Interviewer: Which surface of the target does this binder cover?

Designer: A mixed one. Two helices and a short strand, joined by loops, present greasy leucines, isoleucines and a methionine, bordered by charged lysines, an arginine and acids. The target is the flavin prenyltransferase UbiX from Thermoproteota, an enzyme that makes a prenylated flavin cofactor. When we talk about binding here, we mean a computer's forecast: structures and outcomes alike are calculated, not measured.

Interviewer: Then here are the two chains, the target first.
Target: MLLRGRRVLVAITGASGVIYGARLVAHLAKRGLLEAVIYTPSALIVAREEGIDLEKFIKGLGVPAYLSTRLDAPYASSSRAPWAMVVAPCSMKTLAALAHGYSDNLVTRAALAVLRLGRKLVLVVRETPLGKAELRNMLLAAENGAIILPAAPAFYTRPRTLSDIVDFVVGKILDVLGIEHSLYQRWRGYSNSSSPK
Starting binder: SDLLDEGLAHARRLAERAEATDDDAEVEDLAQQVLHIGADLFALQVDDPDSPDYEEAHEGYKRFIRIALEIVEARRR

Here is the predicted structure of the unmutated complex.
Amino acid sequence: MLLRGRRVLVAITGASGVIYGARLVAHLAKRGLLEAVIYTPSALIVAREEGIDLEKFIKGLGVPAYLSTRLDAPYASSSRAPWAMVVAPCSMKTLAALAHGYSDNLVTRAALAVLRLGRKLVLVVRETPLGKAELRNMLLAAENGAIILPAAPAFYTRPRTLSDIVDFVVGKILDVLGIEHSLYQRWRGYSNSSSPK
Amino acid sequence: SDLLDEGLAHARRLAERAEATDDDAEVEDLAQQVLHIGADLFALQVDDPDSPDYEEAHEGYKRFIRIALEIVEARRR
């Protein structure tokens, strides 16, 4: 049997945009690519403010799920590091911890293990405006090997709804992971072969 | 390559404007514009079927993060 370890660990932390994480895990689960979900206590609070019952939603996915305090979970060990990890949304607290190598909960332990093994770690950052400290942490985390993915629409997609914005951000996460999708209209995704000429 | 060069030139012009103003809100806005240029270019390069290496595209984005940081660090208090 060939290695089928192209499964993605998703962490949902306490920042605006829990919907990005929720939509991402739904798409990964449909594709059989979701390894597990980690979520923080703060993510539960933000999710309720955004109208999402995150624990009920995750329970319905049929994959393991862990609160970030579960240091007994498999992903606390680098021997269980996933093929890739996405932190969506990535709180400024989690960003700072990863920038400086703090390994204080399951999210940061798993993420740092992914970095040490040279695997993809994607941090979806939605905080604006960004001050000096946040920019410094973004740069340092990127220099440590994390992929900083801003949760912002690109103008060329011309989003008309919140769902369009979410689809664009999730689609770019999938792009970075090398996972095929059709969540947004690509700039060069189609030639103009429909041209009458 | 040409898009990255053009984006960096644009970001440097924004940095020059940031040095010319003493309006902290304008400095913050200019830094955000630099980040947005970098984010758009990263998204386009990752989407490019002829250039699959996200690592190279992300190295480009890091340069825009660095320019944005320089903008906010240069501000007088």
How does the binder sit?

Designer: It is a small helical protein. Its helices 2 and 3 lie against the target, and the loop between them reaches the edge of the site. The starting sequence is the first parent sequence, and a variant replaces it only if it is predicted to bind better.

Interviewer: Start with E28I. Classify its predicted effect on interface affinity: enhancing, neutral or detrimental?

Designer: E28 sits early in helix 2 and packs against the target's P129. The prediction is neutral, so the parent sequence stays. I28 only grazes P129 and L130. Perhaps this spot asks little of its side chain.

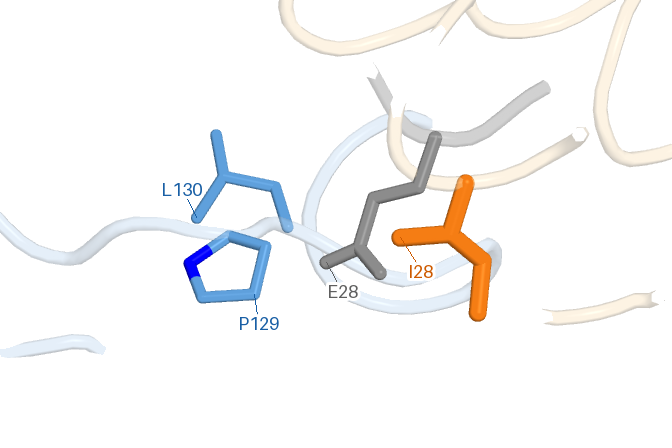
Close-up of E28I beside the target's P129 and L130, with the old side chain in gray, the new one in orange and the target's residues in blue. Here and below, any dashes link polar atoms that lie close in one sampled model; some don't hold up in repeat predictions, and the text doesn't count them.

Interviewer: The next variant pairs E28W with K62H. Would that be considered an affinity-maturing change?

Designer: In the parent sequence, E28 packs on the target's P129, and K62, in helix 3, packs on A142. No, the pair is predicted to erode affinity, and it is dropped. W28 moves to the target's L130 and G131, while H62 packs on A142 and E143 and hydrogen-bonds to their backbone. But the whole pose shifts: the binder's Y54 leaves I147, and H58 loses both its packing and its hydrogen bond at I148. Those losses may outweigh the local gains, though the pair can't be split into separate effects.

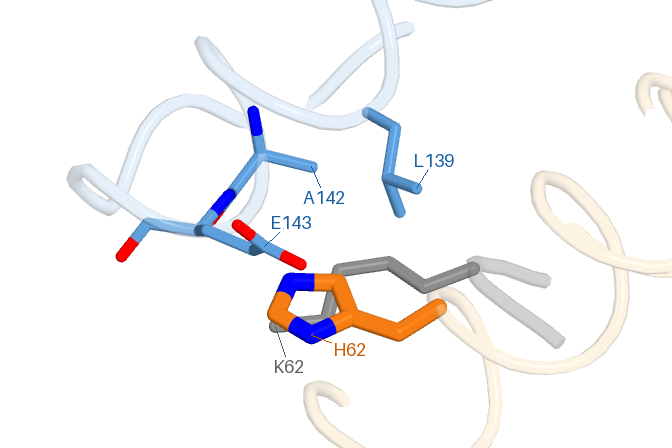
Close-up of K62H near the target's L139, A142 and E143.

Interviewer: Suppose someone swaps in D40A and K62N together. Would that be an upgrade for binding?

Designer: D40, in helix 2, only brushes the target's P153, A154 and F155, and K62 packs on A142. No, the model expects a downgrade, so the parent sequence is unchanged. A40 has no lasting contact, and N62 merely skims L139 and A142. H58 also leaves I148, although H36 picks up E127 and D47 hydrogen-bonds to Y156. One plausible factor is that asparagine is shorter than lysine and covers less, but D40A may contribute too.

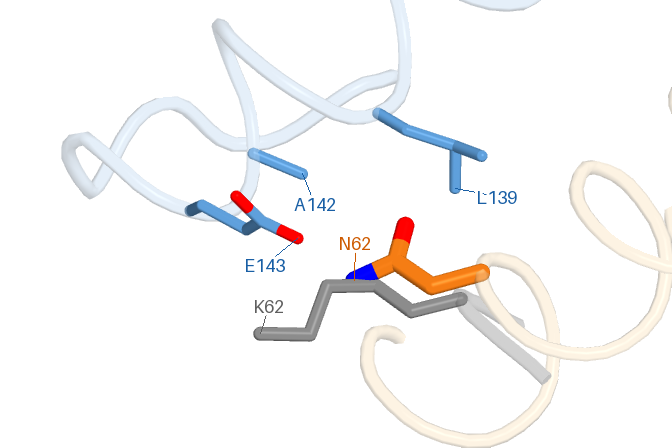
Close-up of K62N near the target's L139, A142 and E143.

Interviewer: Now Y61Q with R76D, both in helix 3. How do you classify the predicted effect?

Designer: Y61 packs on the target's I148 and P150, while R76, near the end of the helix, holds nothing steadily. The prediction is enhancing, by a large margin, and this variant becomes the parent sequence. Q61 still packs on I148 and now hydrogen-bonds to its backbone. D76 forms a salt bridge with K132. The pose shifts too: H36 gains P150 and A152, and Q32 hydrogen-bonds to the backbone of E127, while A43, L44 and H58 each give up a contact. An acid facing a lysine is a likely help, but the two mutations arrive together, so neither gets sole credit.

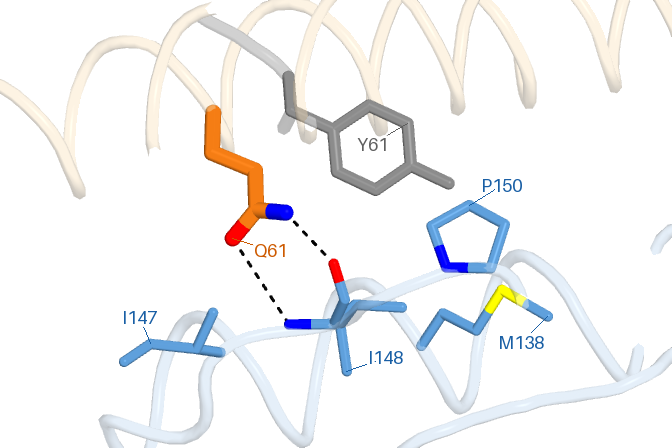
Close-up of Y61Q near the target's M138, I147, I148 and P150.

Interviewer: Next, L35P and L44K, both in helix 2. Is that an affinity-maturing change?

Designer: L35 packs on the target's L130 and L135, and L44 packs on W187. No, affinity is predicted to erode, and the parent sequence holds. P35 just skims L130, L135 and M138, while K44 stays on W187. The pose moves, E28 leaves P129 and L69 leaves L135. Proline fits poorly inside a helix, which is a reasonable suspicion here, though L44K is not cleared.

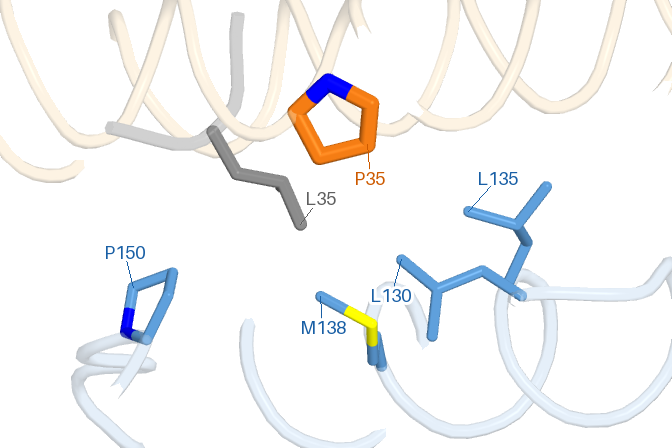
Close-up of L35P near the target's L130, L135, M138 and P150.

Interviewer: Suppose P49Y goes in, out on the loop. An upgrade?

Designer: P49 lightly touches the target's R6, K120, L177 and G178. No, the prediction is more of a wash, and the parent sequence remains. Y49 does pack on W83 and K120, so it makes firmer contact than proline did. The contacts don't explain why that brings no gain.

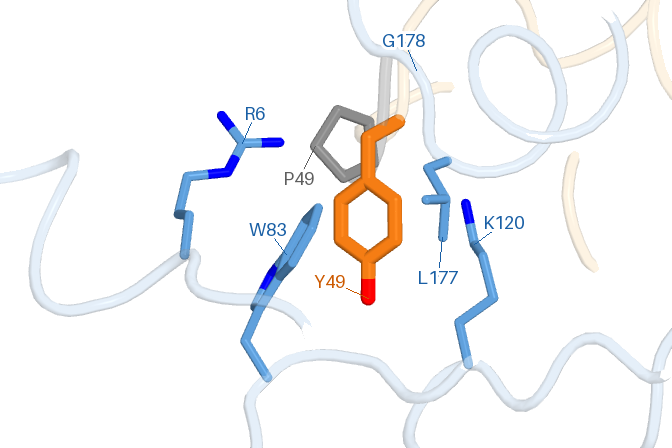
Close-up of P49Y near the target's R6, W83, K120, L177 and G178.

Interviewer: Back to position 28, this time with E28S alone. Enhancing, neutral or detrimental?

Designer: In the current parent sequence, E28 packs on the target's P129 and L130 and hydrogen-bonds to the backbone of L130. The computed effect is neutral, and nothing is carried forward. S28 keeps P129 and the hydrogen bond but gives up its packing on L130; elsewhere, Q61 stops packing on I148. Serine is small but still polar, which probably lets it keep the bond.

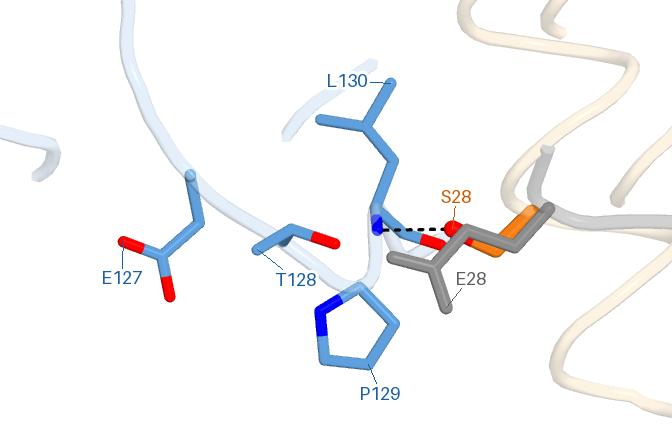
Close-up of E28S near the target's E127, T128, P129 and L130.

Interviewer: And L44I? Would you call that affinity-maturing?

Designer: L44, near the end of helix 2, packs on the target's W187. No, affinity is expected to stay flat, so the parent sequence is kept. I44 packs on W187 as well, and the binder's L3 gains Y190. Leucine and isoleucine are equally greasy and the same size, so a small effect is unsurprising.

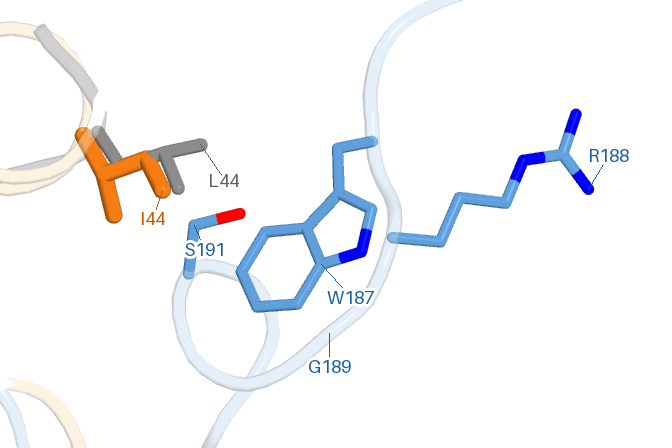
Close-up of L44I near the target's W187, R188, G189 and S191.

Interviewer: Suppose H10T and L35F are swapped in together. Better for binding?

Designer: H10, in helix 1, has no steady contact with the target; L35 packs on L130 and L135. No, it looks like a wash in the predictions, and the parent sequence stays. T10 is as idle as H10. F35 reaches V125, L130, M138, I148 and P150 but leaves L135. L44 gains Y156, while E28 loses P129 and H36 loses A152. The larger aromatic ring finds more greasy partners, and the losses elsewhere may cancel that out.

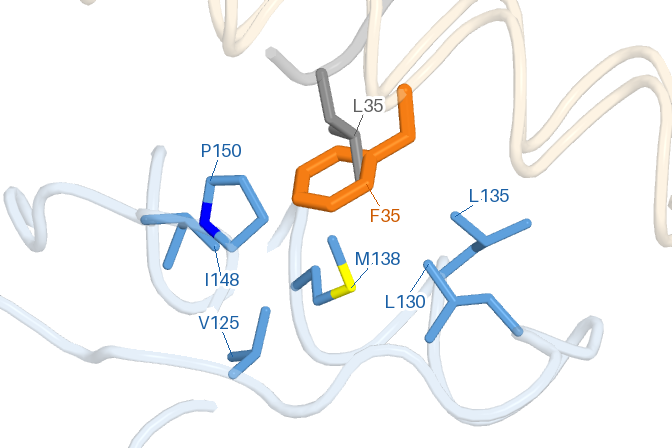
Close-up of L35F near the target's V125, L130, L135, M138, I148 and P150.

Interviewer: V72G, in helix 3. Classify it.

Designer: V72 packs on the target's G131, K132 and L135. The forecast is detrimental, and the variant is set aside. G72 only brushes K132, and E28 comes off P129. Glycine has no side chain to cover that patch, which is the likely reason.

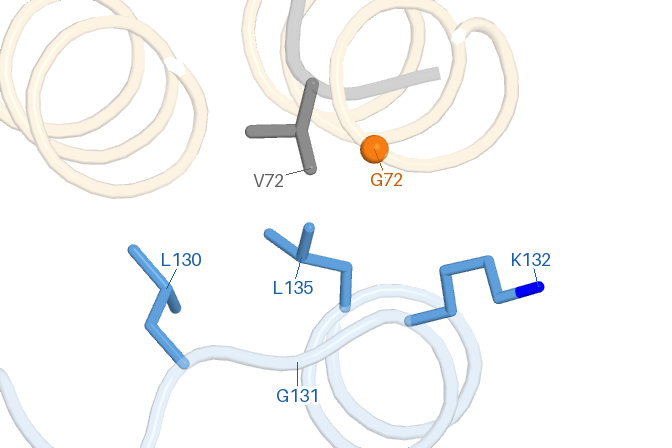
Close-up of V72G near the target's L130, G131, K132 and L135.

Interviewer: Then H10E with D47L. Does that mature affinity?

Designer: Neither H10 nor D47, which sits in the loop, has a steady contact in the parent sequence. No, predicted affinity stays flat, and the parent sequence is retained. E10 still touches nothing, L47 packs on the target's D175, and Q32 loses its hydrogen bond to the backbone of E127. A greasy leucine against a charged aspartate may simply gain little.

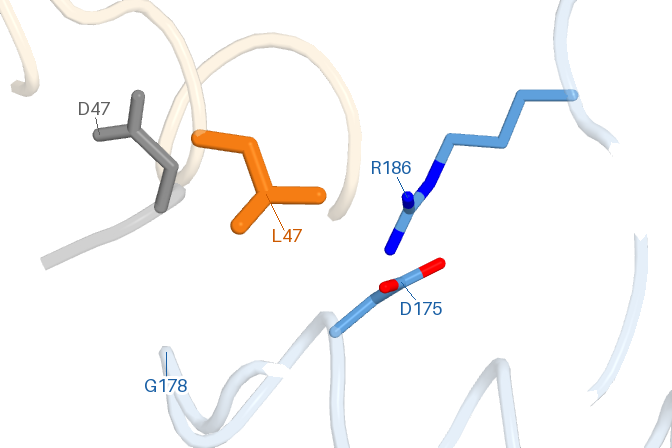
Close-up of D47L near the target's D175, G178 and R186.

Interviewer: Suppose H36V is swapped in, on helix 2. An upgrade?

Designer: H36 packs on the target's P150 and A152. Yes, a plain upgrade by prediction, and this variant is the new parent sequence. V36 keeps P150 and trades A152 for A154, although Q32 loses its bond to the backbone of E127. A greasy valine probably suits the proline and alanine better than a polar histidine does.

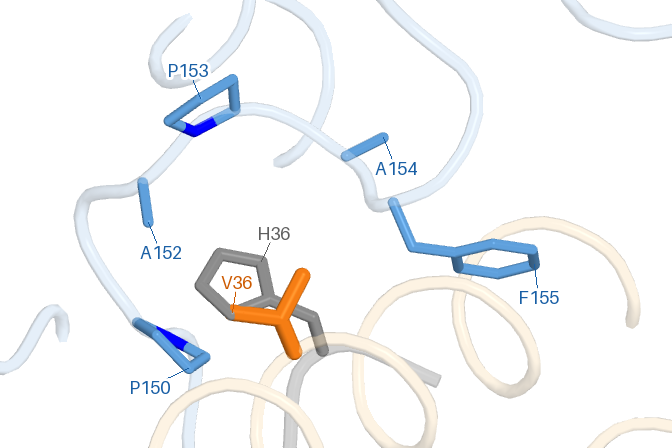
Close-up of H36V near the target's P150, A152, P153, A154 and F155.

Interviewer: L35Y together with Q61R. How is that classified?

Designer: L35 packs on the target's L130 and L135, and Q61 hydrogen-bonds to the backbone of I148. The prediction is strongly detrimental, so the parent sequence stands. Y35 packs on L130 and M138, and R61 keeps the hydrogen bond. The pose shifts, however: V36 leaves P150, and D40 leaves A154 and Y156. F42, A43 and L44 gain contacts, evidently not enough to compensate. Tyrosine's polar hydroxyl or arginine's charge may sit badly in this greasy area, but the pair can't be untangled.

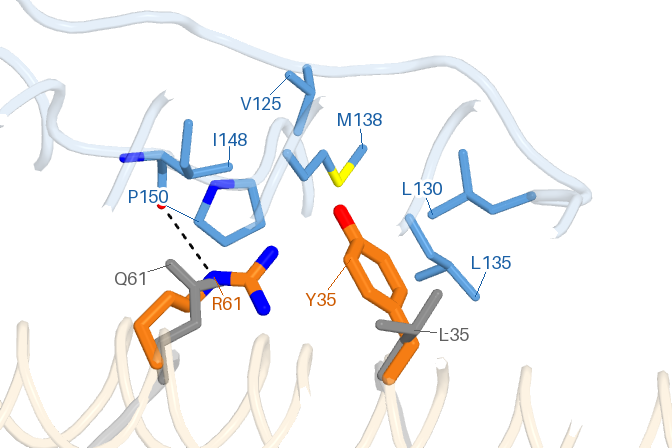
L35Y and Q61R in the new pose, with the old binder laid onto it, near the target's V125, L130, L135, M138, I148 and P150.

Interviewer: H58L, in helix 3. Affinity-maturing?

Designer: H58 packs on the target's A142 and G145 and hydrogen-bonds to the backbone of A146. No, affinity is modelled as flat, and the parent sequence is unchanged. L58 packs only on G145 and, with no polar group, can't keep the hydrogen bond. K62 gains L139, while A39, D40 and A43 each lose a contact. Why those losses cost so little isn't clear from the contacts.

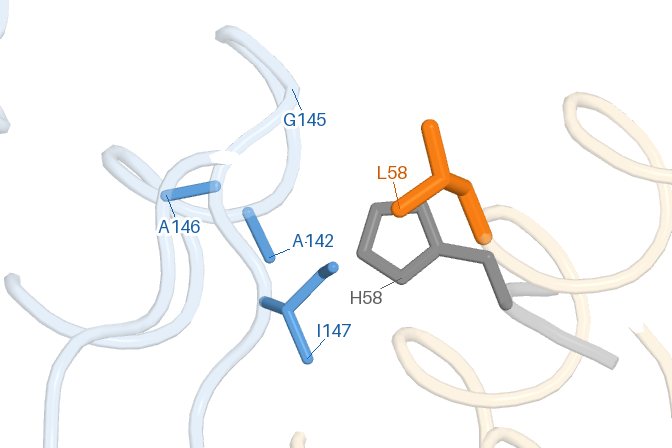
Close-up of H58L near the target's A142, G145, A146 and I147.

Interviewer: Suppose D47L returns, now with K62R. Is that an upgrade?

Designer: D47 only grazes the target's D175 and R186, and K62 packs on A142 and E143. Yes, a plain upgrade is predicted, and this variant takes over as the parent sequence. The backbone of L47 now hydrogen-bonds to K120, and P49 packs on K120 as well. R62 covers A142 and E143 as lysine did, while A39, A43 and Y54 each lose a contact. Arginine keeps a positive charge beside the acidic E143, which fits the result. D47L looked flat earlier, alongside H10E, but on a different parent sequence, so the credit stays shared.

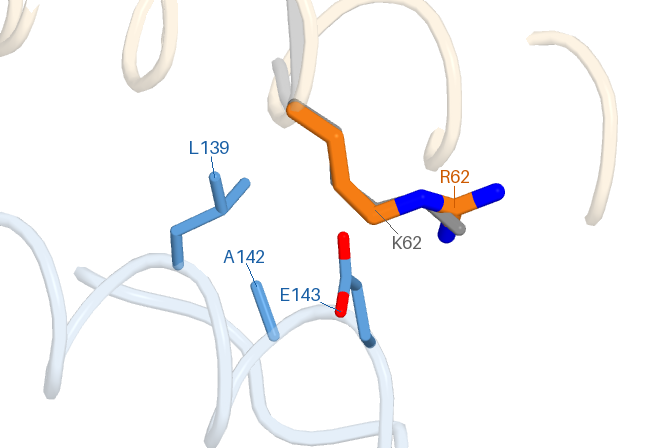
Close-up of K62R near the target's L139, A142 and E143.

Interviewer: L35W with A39I, both in helix 2. Your classification?

Designer: L35 packs on the target's L135, and A39 lightly touches I148, L149 and P150. The model says detrimental, by a wide margin, and the parent sequence stays. Yet W35 packs on V125, L130, M138, I148, L149 and P150 and hydrogen-bonds to the backbone of I148, and I39 packs on L149 and P150. Meanwhile I37 leaves F155 and D40 leaves A154. The contact gains don't explain the drop; two larger side chains may crowd the helix against the strand.

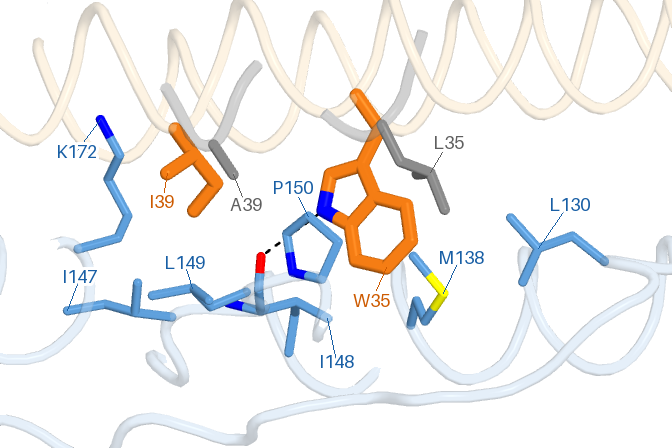
Close-up of L35W and A39I near the target's L130, M138, I147, I148, L149, P150 and K172.

Interviewer: And F42E, further along helix 2? Does it mature affinity?

Designer: F42 packs on the target's I147. No, it is predicted to erode affinity, and the parent sequence is kept. E42 still packs on I147, but L47 and P49 lose K120, and H58 loses A142; only A43 gains, at K172. A charged side chain against a greasy isoleucine is a poor match, which probably contributes.

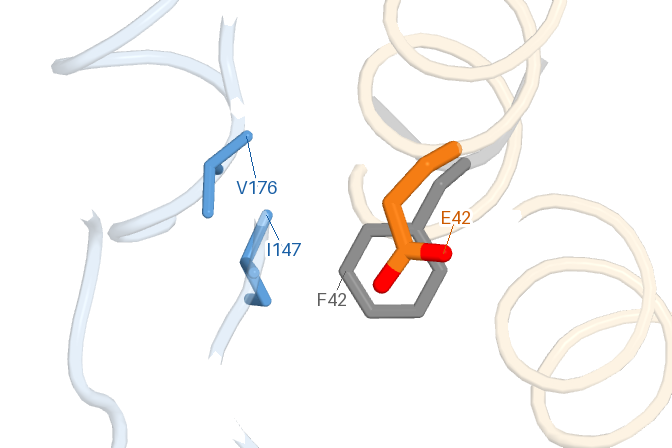
Close-up of F42E near the target's I147 and V176.

Interviewer: So which sequence is the overall best?

Designer: The parent sequence as it now stands, carrying H36V, D47L, Y61Q, K62R and R76D. It is predicted to bind far better than the starting binder, with a confidently modelled interface. Whether it really binds is unknown.
Final binder: SDLLDEGLAHARRLAERAEATDDDAEVEDLAQQVLVIGADLFALQVLDPDSPDYEEAHEGQRRFIRIALEIVEARDR

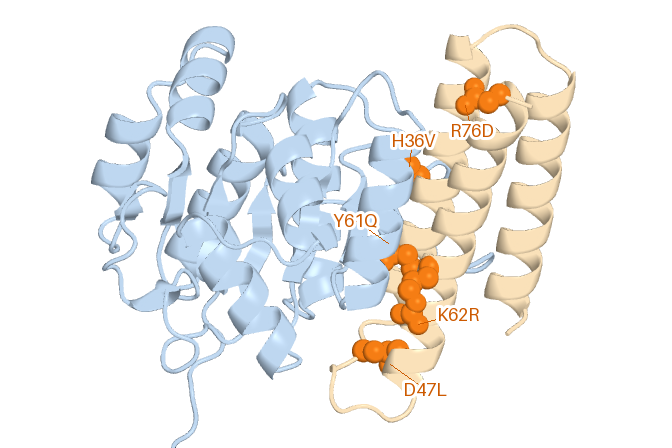
The whole final complex, with the target in pale blue, the binder in pale orange and the side chains that differ from the start as orange spheres.

Interviewer: What does this target want from a binder, then?

Designer: The predictions favor a greasy centre with matched charges around it. On helix 2, position 36 favors a small greasy side chain against P150 and A154, and position 42 favors phenylalanine over glutamate at I147. Position 35 does well with leucine, and phenylalanine looks equivalent; proline, tyrosine and tryptophan all appear in weaker variants, but always with a second mutation. On helix 3, position 72 needs a real side chain such as valine, not glycine, over G131, K132 and L135.

Around that core, charge should answer charge. An acid at 76 pairs with K132, and a base at 62 lies beside E143, where histidine and asparagine occur only in weaker pairs. R66 with E143 and E73 with R136 follow the same logic in the model, though neither is tested by mutation. Glutamine at 61 can bond to the backbone of I148; its gain is shared with R76D.

Positions 28, 44 and 58 look forgiving of the single mutations tried there. What to avoid is proline within helix 2, charge against the greasy strand, and the assumption that more contact means tighter binding: L35W with A39I adds plenty and is still predicted to be far worse.